Researcher: Which part of the target does this binder cover? The target is a PemK family transcriptional regulator from Bacteria, and the sequence may be only one domain of it. The binder is an 80-residue minibinder.
Target sequence: MAEVNRGEIWQFSFPTPNRRRPVLVLTRQEILGQLHSVTVAPITTTIRGIPSEVVIGTECGLKMASAANLDNLATVPKSGLRSFVGTVSTDVLAEIREALLFALGFDNV
Starting binder sequence: SEEIRRLFEEYLSSGDPRFAIAAELIYSLNLAEATFEGDNITFTPKNGRKAILIFTFDNFLAMSEEELREAFNEFKEDIQ

In silico complex, binder last:
Amino acid sequence: MAEVNRGEIWQFSFPTPNRRRPVLVLTRQEILGQLHSVTVAPITTTIRGIPSEVVIGTECGLKMASAANLDNLATVPKSGLRSFVGTVSTDVLAEIREALLFALGFDNV
Amino acid sequence: SEEIRRLFEEYLSSGDPRFAIAAELIYSLNLAEATFEGDNITFTPKNGRKAILIFTFDNFLAMSEEELREAFNEFKEDIQ
């Protein structure tokens, strides 16, 4: 089984509607190996242009310009991560930090 | 660009099912408009929702009918 790392994009197999969708792995690297589930952000091809999104694209291995949606986090089984797509840069991870703080309201604390 | 717009219209006129999917959104359902800037085709909703769907023309041509349908279905769901 391939090792999963934080900041990686994987195709995740959703049972309903039974299709694969890219997700961004967010779970802290140090505990990832110990968990059966991971926290991910879904990636969509529709871009809304809101502060809880981070725009990413072909530079990360995706087929087109897409958005990681930090306002729609999910905890999913690692076994559903089917195929590796790519890895986001450290600059993108910094943008993700800001989008998470906004999405959860922690930018005001 | 005007060149990408012309190519889009030519492919649509030829009956390409990938371009027919886009045309349904624009003309049949009247849910979005397409703009052609540089190498990009950008779809924006007519109902004022803040959402966009962006392809380079080359990427549009490289995507399968199934992949395009998935992207357009997602966009339609997001703007309704």

Modeller: It covers a patch built mostly from loops: the target's Thr45, Thr46, Ile47 and Arg48 on one side, Lys63 and Met64 on the other, with Arg21 and Ala65 on neighbouring strands. So the patch mixes positive charge, small polar residues and some greasy surface. Everything said here about structure and binding is computed, not measured.

The binder meets it with strand 3, helix 3 and helix 4. On strand 3, the binder's Ile52 pairs backbone to backbone with the target's Ile47 and also rests against it, Leu53 contacts Thr45 and Met64, and Phe55 covers Met64. The binder's Asn59 hydrogen-bonds to the backbone of Lys63, and its Met63 touches Met64. On helix 4, Glu67 forms a salt bridge with Lys63, Glu74 forms one with Arg21 and hydrogen-bonds to Thr45, and Phe75 and Asp78 sit against Thr46.

Researcher: Take I54E + N59E, one substitution on strand 3 and one on helix 3. How does that mutant fare?

Modeller: For I54E + N59E, predicted affinity is far lower, so the starting design stays the best design so far. The binder's Ile54 had only a light contact with the target's Met64, while Asn59 held the Lys63 backbone. The mutant has no reliable modelled placement. Charge at 54, beside greasy Met64, may be part of the problem, but the pair can't be separated.

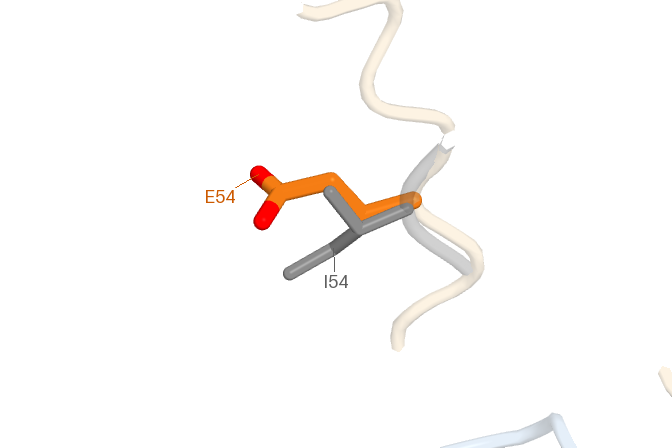
I54E laid onto the earlier design's pose, old side chain gray and new one orange, with no target residue close enough to be drawn in blue. In every panel, a dashed line is a polar contact in that particular model; the text follows the consensus of the predictions, so the two can differ.

Researcher: What if N59E comes with A62S, also on helix 3?

Modeller: With N59E + A62S, predicted affinity is again far lower, and the starting design stands. Ala62 has no steady contact with the target, whereas Asn59 has its hydrogen bond to lose. That makes N59E the likelier culprit, though this is an inference: the model gives no trustworthy pose to show what Glu59 does.

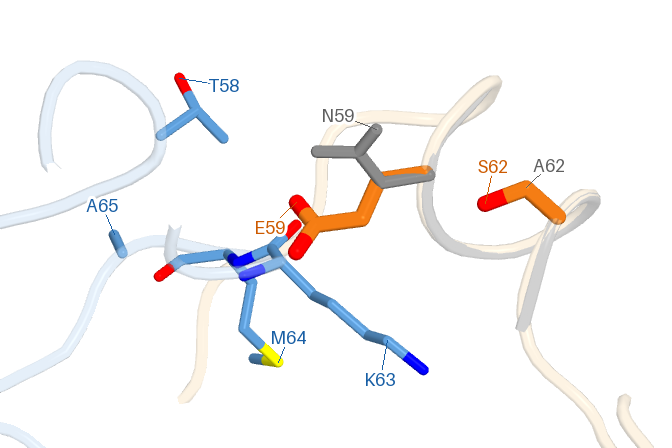
N59E and A62S laid onto the earlier design's pose, near the target's Thr58, Lys63, Met64 and Ala65.

Researcher: Next is A51F + N73Q. Position 51 is in the loop leading into strand 3, and 73 is on helix 4.

Modeller: A51F + N73Q is a large step down in predicted affinity, and it is not carried forward. The binder's Ala51 lightly touches the target's Thr46, Ile47 and Arg48; Asn73 has no steady contact. Phe is much bulkier than Ala and may not fit as the loop stands, but the mutant's pose is too uncertain to confirm that.

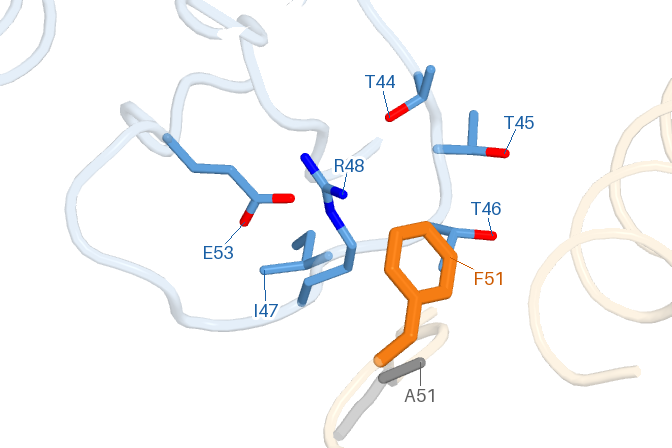
A51F laid onto the earlier design's pose, near the target's Thr44, Thr45, Thr46, Ile47, Arg48 and Glu53.

Researcher: And A51I + N59Q, with a branched greasy residue at 51 and a longer amide at 59?

Modeller: Predicted affinity is far lower for A51I + N59Q, so the best design so far is unchanged. Gln keeps Asn's chemistry but is longer, which may spoil the fit to the Lys63 backbone. Ile51 could equally be to blame, and no dependable contacts are predicted for either.

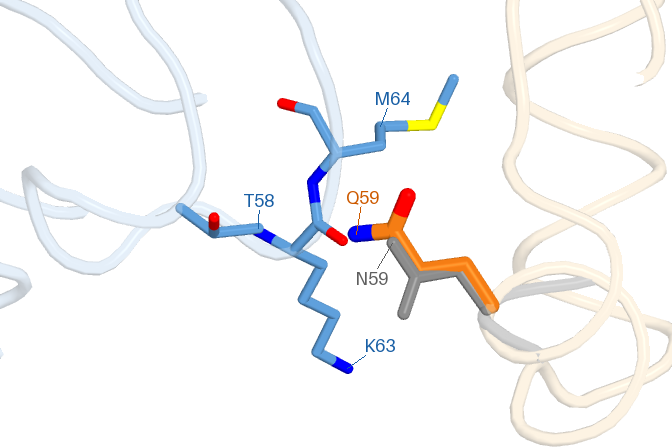
N59Q laid onto the earlier design's pose, near the target's Thr58, Lys63 and Met64.

Researcher: Does a polar side chain do any better at 51? The mutant is A51Q + A71T, the second substitution being on helix 4.

Modeller: A51Q + A71T also has far lower predicted affinity, and the starting design is kept. Both alanines make only light contacts, Ala51 with the 46 to 48 loop and Ala71 with the target's Thr45. The contacts don't explain so large a drop, since the mutant has no settled pose to read.

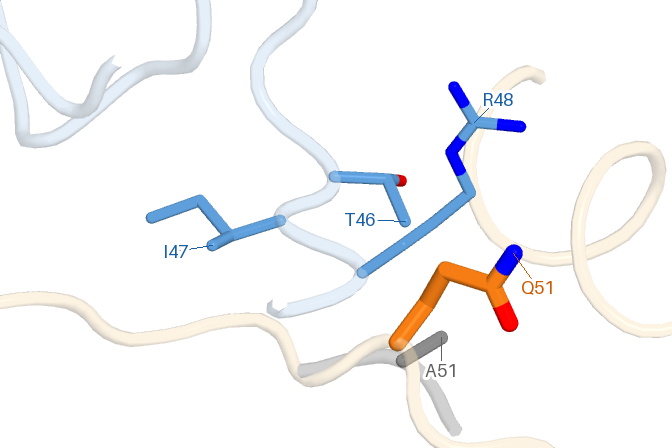
A51Q laid onto the earlier design's pose, near the target's Thr46, Ile47 and Arg48.

Researcher: Now F55Y + E74L, which adds a hydroxyl on strand 3 and removes an acid on helix 4.

Modeller: F55Y + E74L costs a great deal: predicted affinity is far lower, and the mutant is dropped. The binder's Glu74 had a salt bridge with the target's Arg21 and hydrogen bonds to Thr45. Leu carries no charge to offer Arg21, a plausible reason for the loss. Tyr55, in Phe's place against Met64, may contribute too.

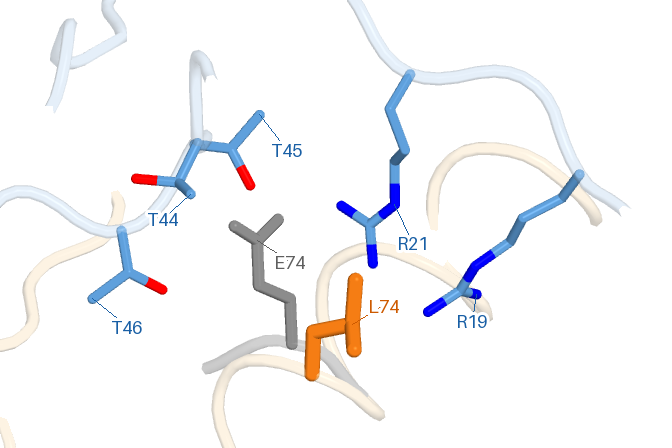
E74L laid onto the earlier design's pose, near the target's Arg19, Arg21, Thr44, Thr45 and Thr46.

Researcher: Suppose the acid stays but gets shorter: K50R + E74D, with position 50 in the loop before strand 3.

Modeller: Predicted affinity is lower for K50R + E74D, though the drop is smaller than the earlier ones. The starting design remains the reference. Here the contacts pull both ways. Arg50 gains hydrogen bonds to the backbone of the target's Arg48 and Gly49, and Asp74 forms salt bridges with Arg19 and Arg21. But Asp74 gives up Glu74's contacts with Thr44 and Thr45, perhaps because it is shorter. Which substitution costs more is unclear.

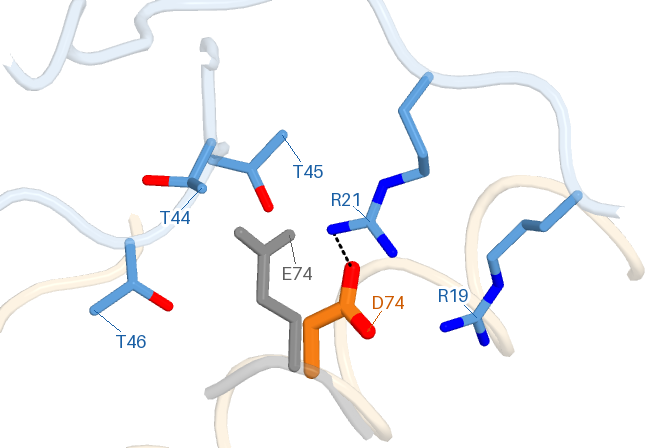
E74D near the target's Arg19, Arg21, Thr44, Thr45 and Thr46.

Researcher: K50P + A51V changes two neighbours in that loop. What happens?

Modeller: For K50P + A51V, predicted affinity is lower, and nothing is carried forward. The binder's Lys50 and Ala51 both had slight contacts around the target's Arg48. Pro is rigid and may disturb the loop, but the predicted pose is too unsure to say which residue matters.

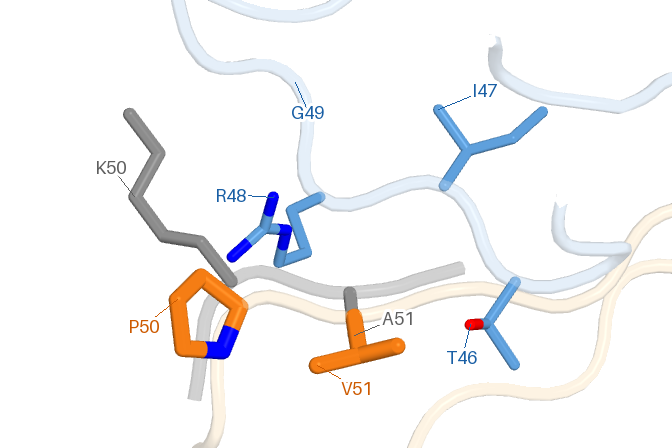
A51V and K50P near the target's Thr46, Ile47, Arg48 and Gly49.

Researcher: What about I52Q + A62S, swapping a greasy strand 3 residue for a polar one and bringing Ser back at 62?

Modeller: I52Q + A62S raises predicted affinity, and it becomes the best design so far. The backbone pairing between the binder's residue 52 and the target's Ile47 survives, while the side-chain packing on Ile47 is lost. Gln may suit this edge of the mostly polar loop, though the contacts alone don't show a gain. Ser62 still touches nothing steadily.

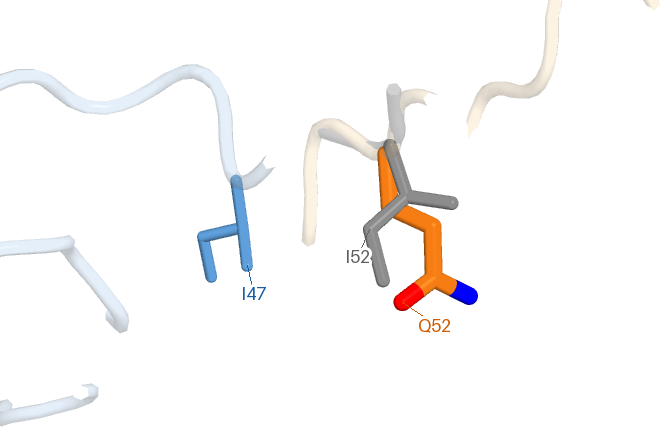
I52Q near the target's Ile47.

Researcher: Onto that design go F57L + A71I, both on helices, 3 and 4 respectively.

Modeller: Predicted affinity is higher again with F57L + A71I, so both are kept. Residue 57 has no steady contact before or after. Ile71 now rests firmly on the target's Thr45, which Ala71 only grazed, and a larger greasy side chain plausibly accounts for that. The interface also shifts: Gln52 and Ile54 pack on Ile47, and Met63 on Lys63, while Glu67 loses its packing on Lys63 and Glu74 its contacts with Thr44 and the Thr45 backbone.

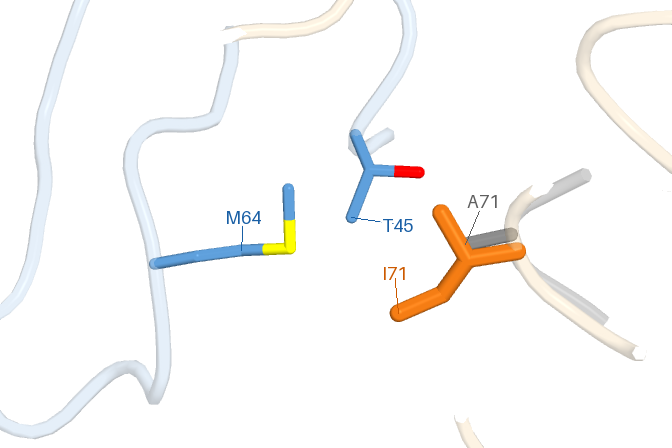
A71I near the target's Thr45 and Met64.

Researcher: Position 51 returns, this time as P45A + A51Y. Pro45 is on strand 2.

Modeller: P45A + A51Y gives higher predicted affinity and is the new best design so far. Tyr51 packs on the target's Thr46 and Arg48, where Ala51 had little hold. An aromatic ring that also carries a polar hydroxyl may suit this mixed spot. Some contacts go: Gln52's packing on Ile47 and a salt bridge from Asp78 to Arg48. Residue 45 has no steady contact, but its share in the gain is not isolated.

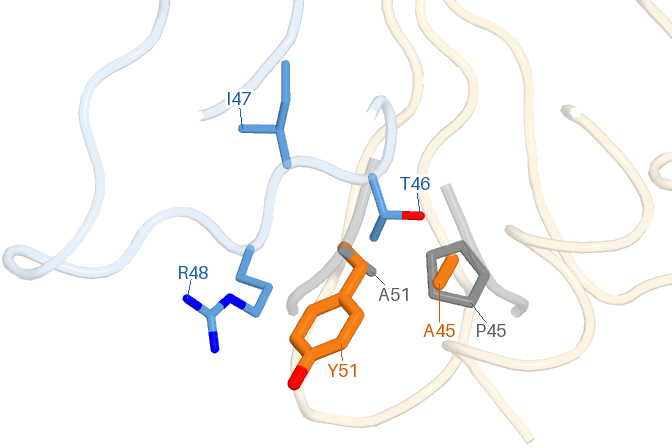
A51Y and P45A near the target's Thr46, Ile47 and Arg48.

Researcher: On this new background, does I54E + E70D behave differently from the first Glu54 mutant?

Modeller: No, predicted affinity is far lower for I54E + E70D, and the best design so far holds. Ile54 now packs on the target's Ile47 and Ala65, so a charged Glu would face greasy neighbours, a likely reason for the drop. Glu70 makes no steady contact, and E70D keeps the charge. The mutant's own pose is not reliable.

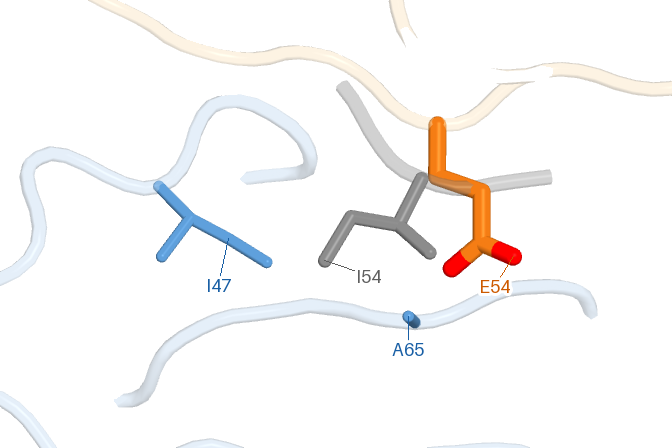
I54E near the target's Ile47 and Ala65.

Researcher: N30G + T42V changes a loop and strand 2. Does it register?

Modeller: Hardly: predicted affinity is about the same with N30G + T42V, and the mutant is not adopted. Neither position has a steady contact with the target before or after, which fits the flat result.

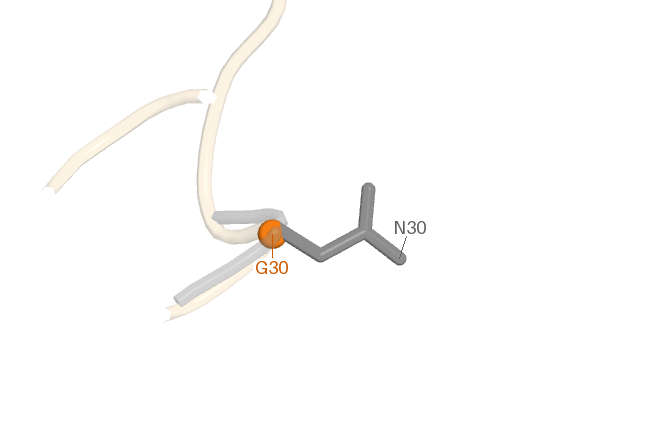
N30G, with no target residue close enough to be drawn.

Researcher: And I21L + I26L, two substitutions on helix 2?

Modeller: I21L + I26L leaves predicted affinity essentially unchanged, so the best design so far stays as it is. Both residues lie away from the target, and Leu matches Ile in size and greasiness, so little change is unsurprising.

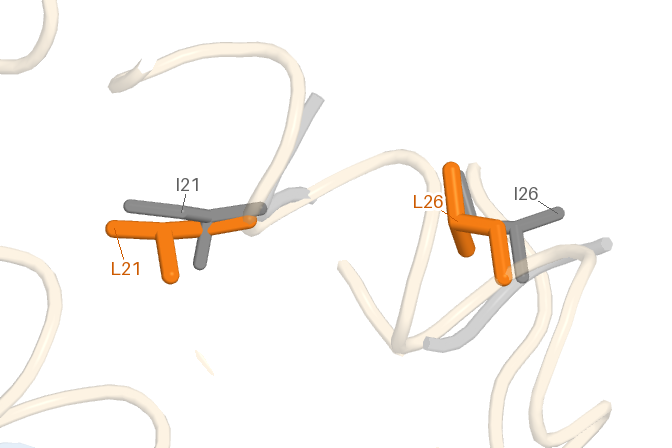
I21L and I26L, with no target residue close enough to be drawn.

Researcher: Helix 4 again: E74D + D78M shortens one acid and removes another.

Modeller: E74D + D78M brings far lower predicted affinity and is set aside. The binder's Glu74 had its salt bridge with the target's Arg21, and Asp78 a hydrogen bond to Thr46. Met can't replace that polar link or its charge, which may explain part of the loss. Asp74 may add to it, and no firm pose is predicted.

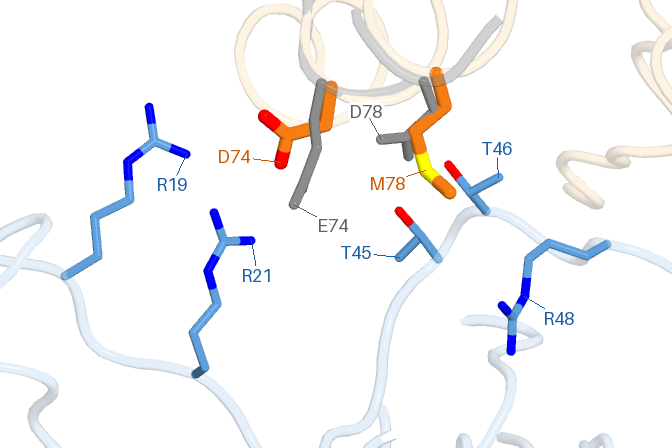
E74D and D78M laid onto the earlier design's pose, near the target's Arg19, Arg21, Thr45, Thr46 and Arg48.

Researcher: Y51Q + Q52W moves the large aromatic residue one position along. What does that do?

Modeller: With Y51Q + Q52W, predicted affinity is far lower, even though contacts are gained. Gln51 keeps the target's Thr46 but loses Arg48. Trp52 keeps the backbone pairing with Ile47 and packs on Ile47, Arg48 and Gly49, and Ile71 reaches Met64. The contacts don't explain the drop, and the best design so far is retained.

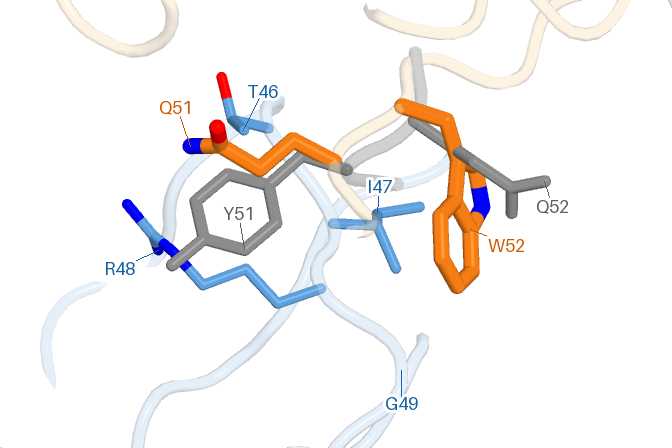
Q52W and Y51Q near the target's Thr46, Ile47, Arg48 and Gly49.

Researcher: Then Q52A + F75Q, trimming strand 3 and putting an amide on helix 4.

Modeller: Q52A + F75Q falls far below the best design so far in predicted affinity, so neither is kept. The binder's Phe75 packs on the target's Thr46, and Gln lacks its aromatic surface, which may matter. Ala52 is also under suspicion, and the uncertain pose can't divide the blame.

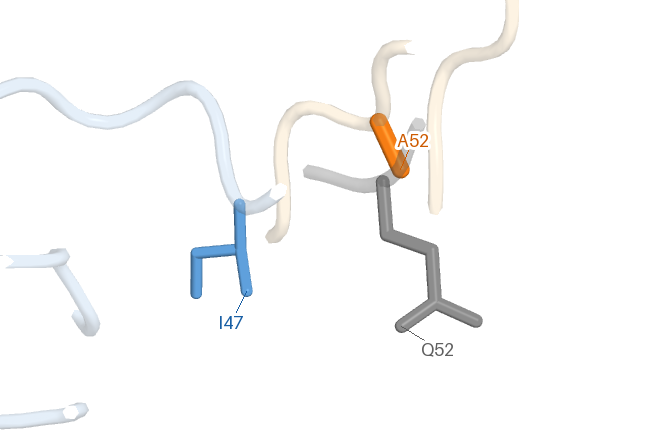
Q52A near the target's Ile47.

Researcher: How about I54Y + F75S, an aromatic residue in at 54 and one out at 75?

Modeller: I54Y + F75S also has far lower predicted affinity, and the design is unchanged. Small, polar Ser gives up most of what Phe75 laid against Thr46. Tyr54 is bulkier than the Ile that sat on the target's Ile47 and Ala65. Either could hurt, and the mutant has no dependable placement.

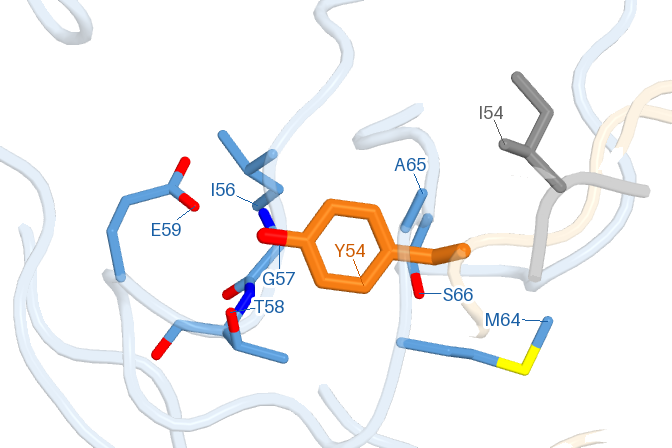
I54Y laid onto the earlier design's pose, near the target's Ile56, Gly57, Thr58, Glu59, Met64, Ala65 and Ser66.

Researcher: And Y51W + N59F, with one aromatic exchanged for another and the amide on helix 3 replaced?

Modeller: For Y51W + N59F, predicted affinity is far lower, and the mutant is rejected. Trp51 keeps Tyr's contacts with the target's Thr46 and Arg48. Phe59 packs on Lys63 and Met64 but can't form Asn59's side-chain hydrogen bond to the Lys63 backbone, a plausible cause. Met63 also loses Met64. Trp51 is not cleared, since the two were changed together.

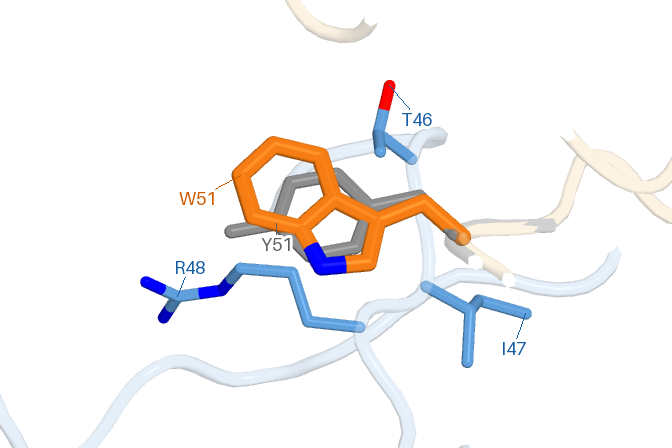
Y51W near the target's Thr46, Ile47 and Arg48.

Researcher: Which design is the overall best, then?

Modeller: It is the one carrying I52Q + A62S, F57L + A71I and P45A + A51Y, with predicted affinity far higher than the starting design's and a confident modelled interface.
Final binder sequence: SEEIRRLFEEYLSSGDPRFAIAAELIYSLNLAEATFEGDNITFTAKNGRKYQLIFTLDNFLSMSEEELREIFNEFKEDIQ

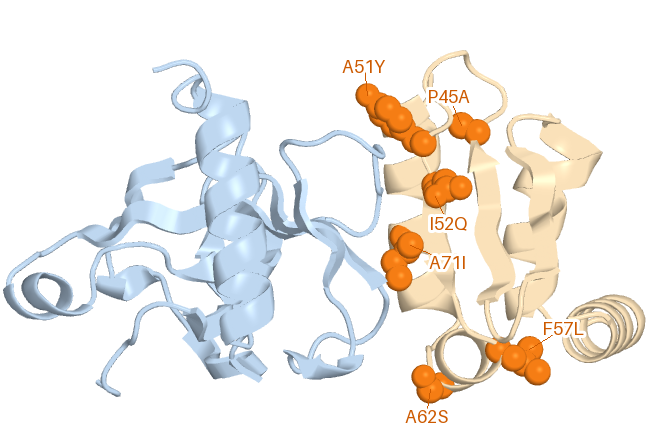
The whole final complex, target pale blue and binder pale orange, with the side chains that differ from the start as orange spheres.

Researcher: What does this target want from a binder?

Modeller: The predictions favor acids facing its positive charges. Glu74 pairs with the target's Arg21, and every mutant with Leu or Asp there scores lower, always alongside another substitution. Glu67 pairs with Lys63 but is never varied. Asp78 bonds to Thr46, and its one replacement, Met, comes with E74D.

Next to the acids, they favor a greasy middle. Ile54 sits on Ile47 and Ala65, and the mutants with Glu or Tyr there do much worse. Phe55 covers Met64 and Phe75 covers Thr46; polar replacements appear only in losing pairs. Ile71 on Thr45 arrives with a gain, shared with F57L.

Two spots look exacting. At 59, Asn reaches the Lys63 backbone, and no mutant with Glu, Gln or Phe holds up. At 51, Tyr is the only replacement that arrives with a gain; Phe, Ile, Gln, Val and Trp all appear in weaker mutants, so bulk or an aromatic ring alone is not enough. At 52, the backbone pairing with Ile47 is the constant, and Gln is favored over the original Ile, while Trp and Ala come with losses.

So the predictions favor keeping charge out of the greasy middle, keeping the acids at full length, and not counting contacts as proof of a gain, as Trp52 shows. Positions away from the target, such as 21, 26, 30 and 42, matter little in the substitutions tried. Because the substitutions came in pairs, most of these lessons about single residues remain inferences.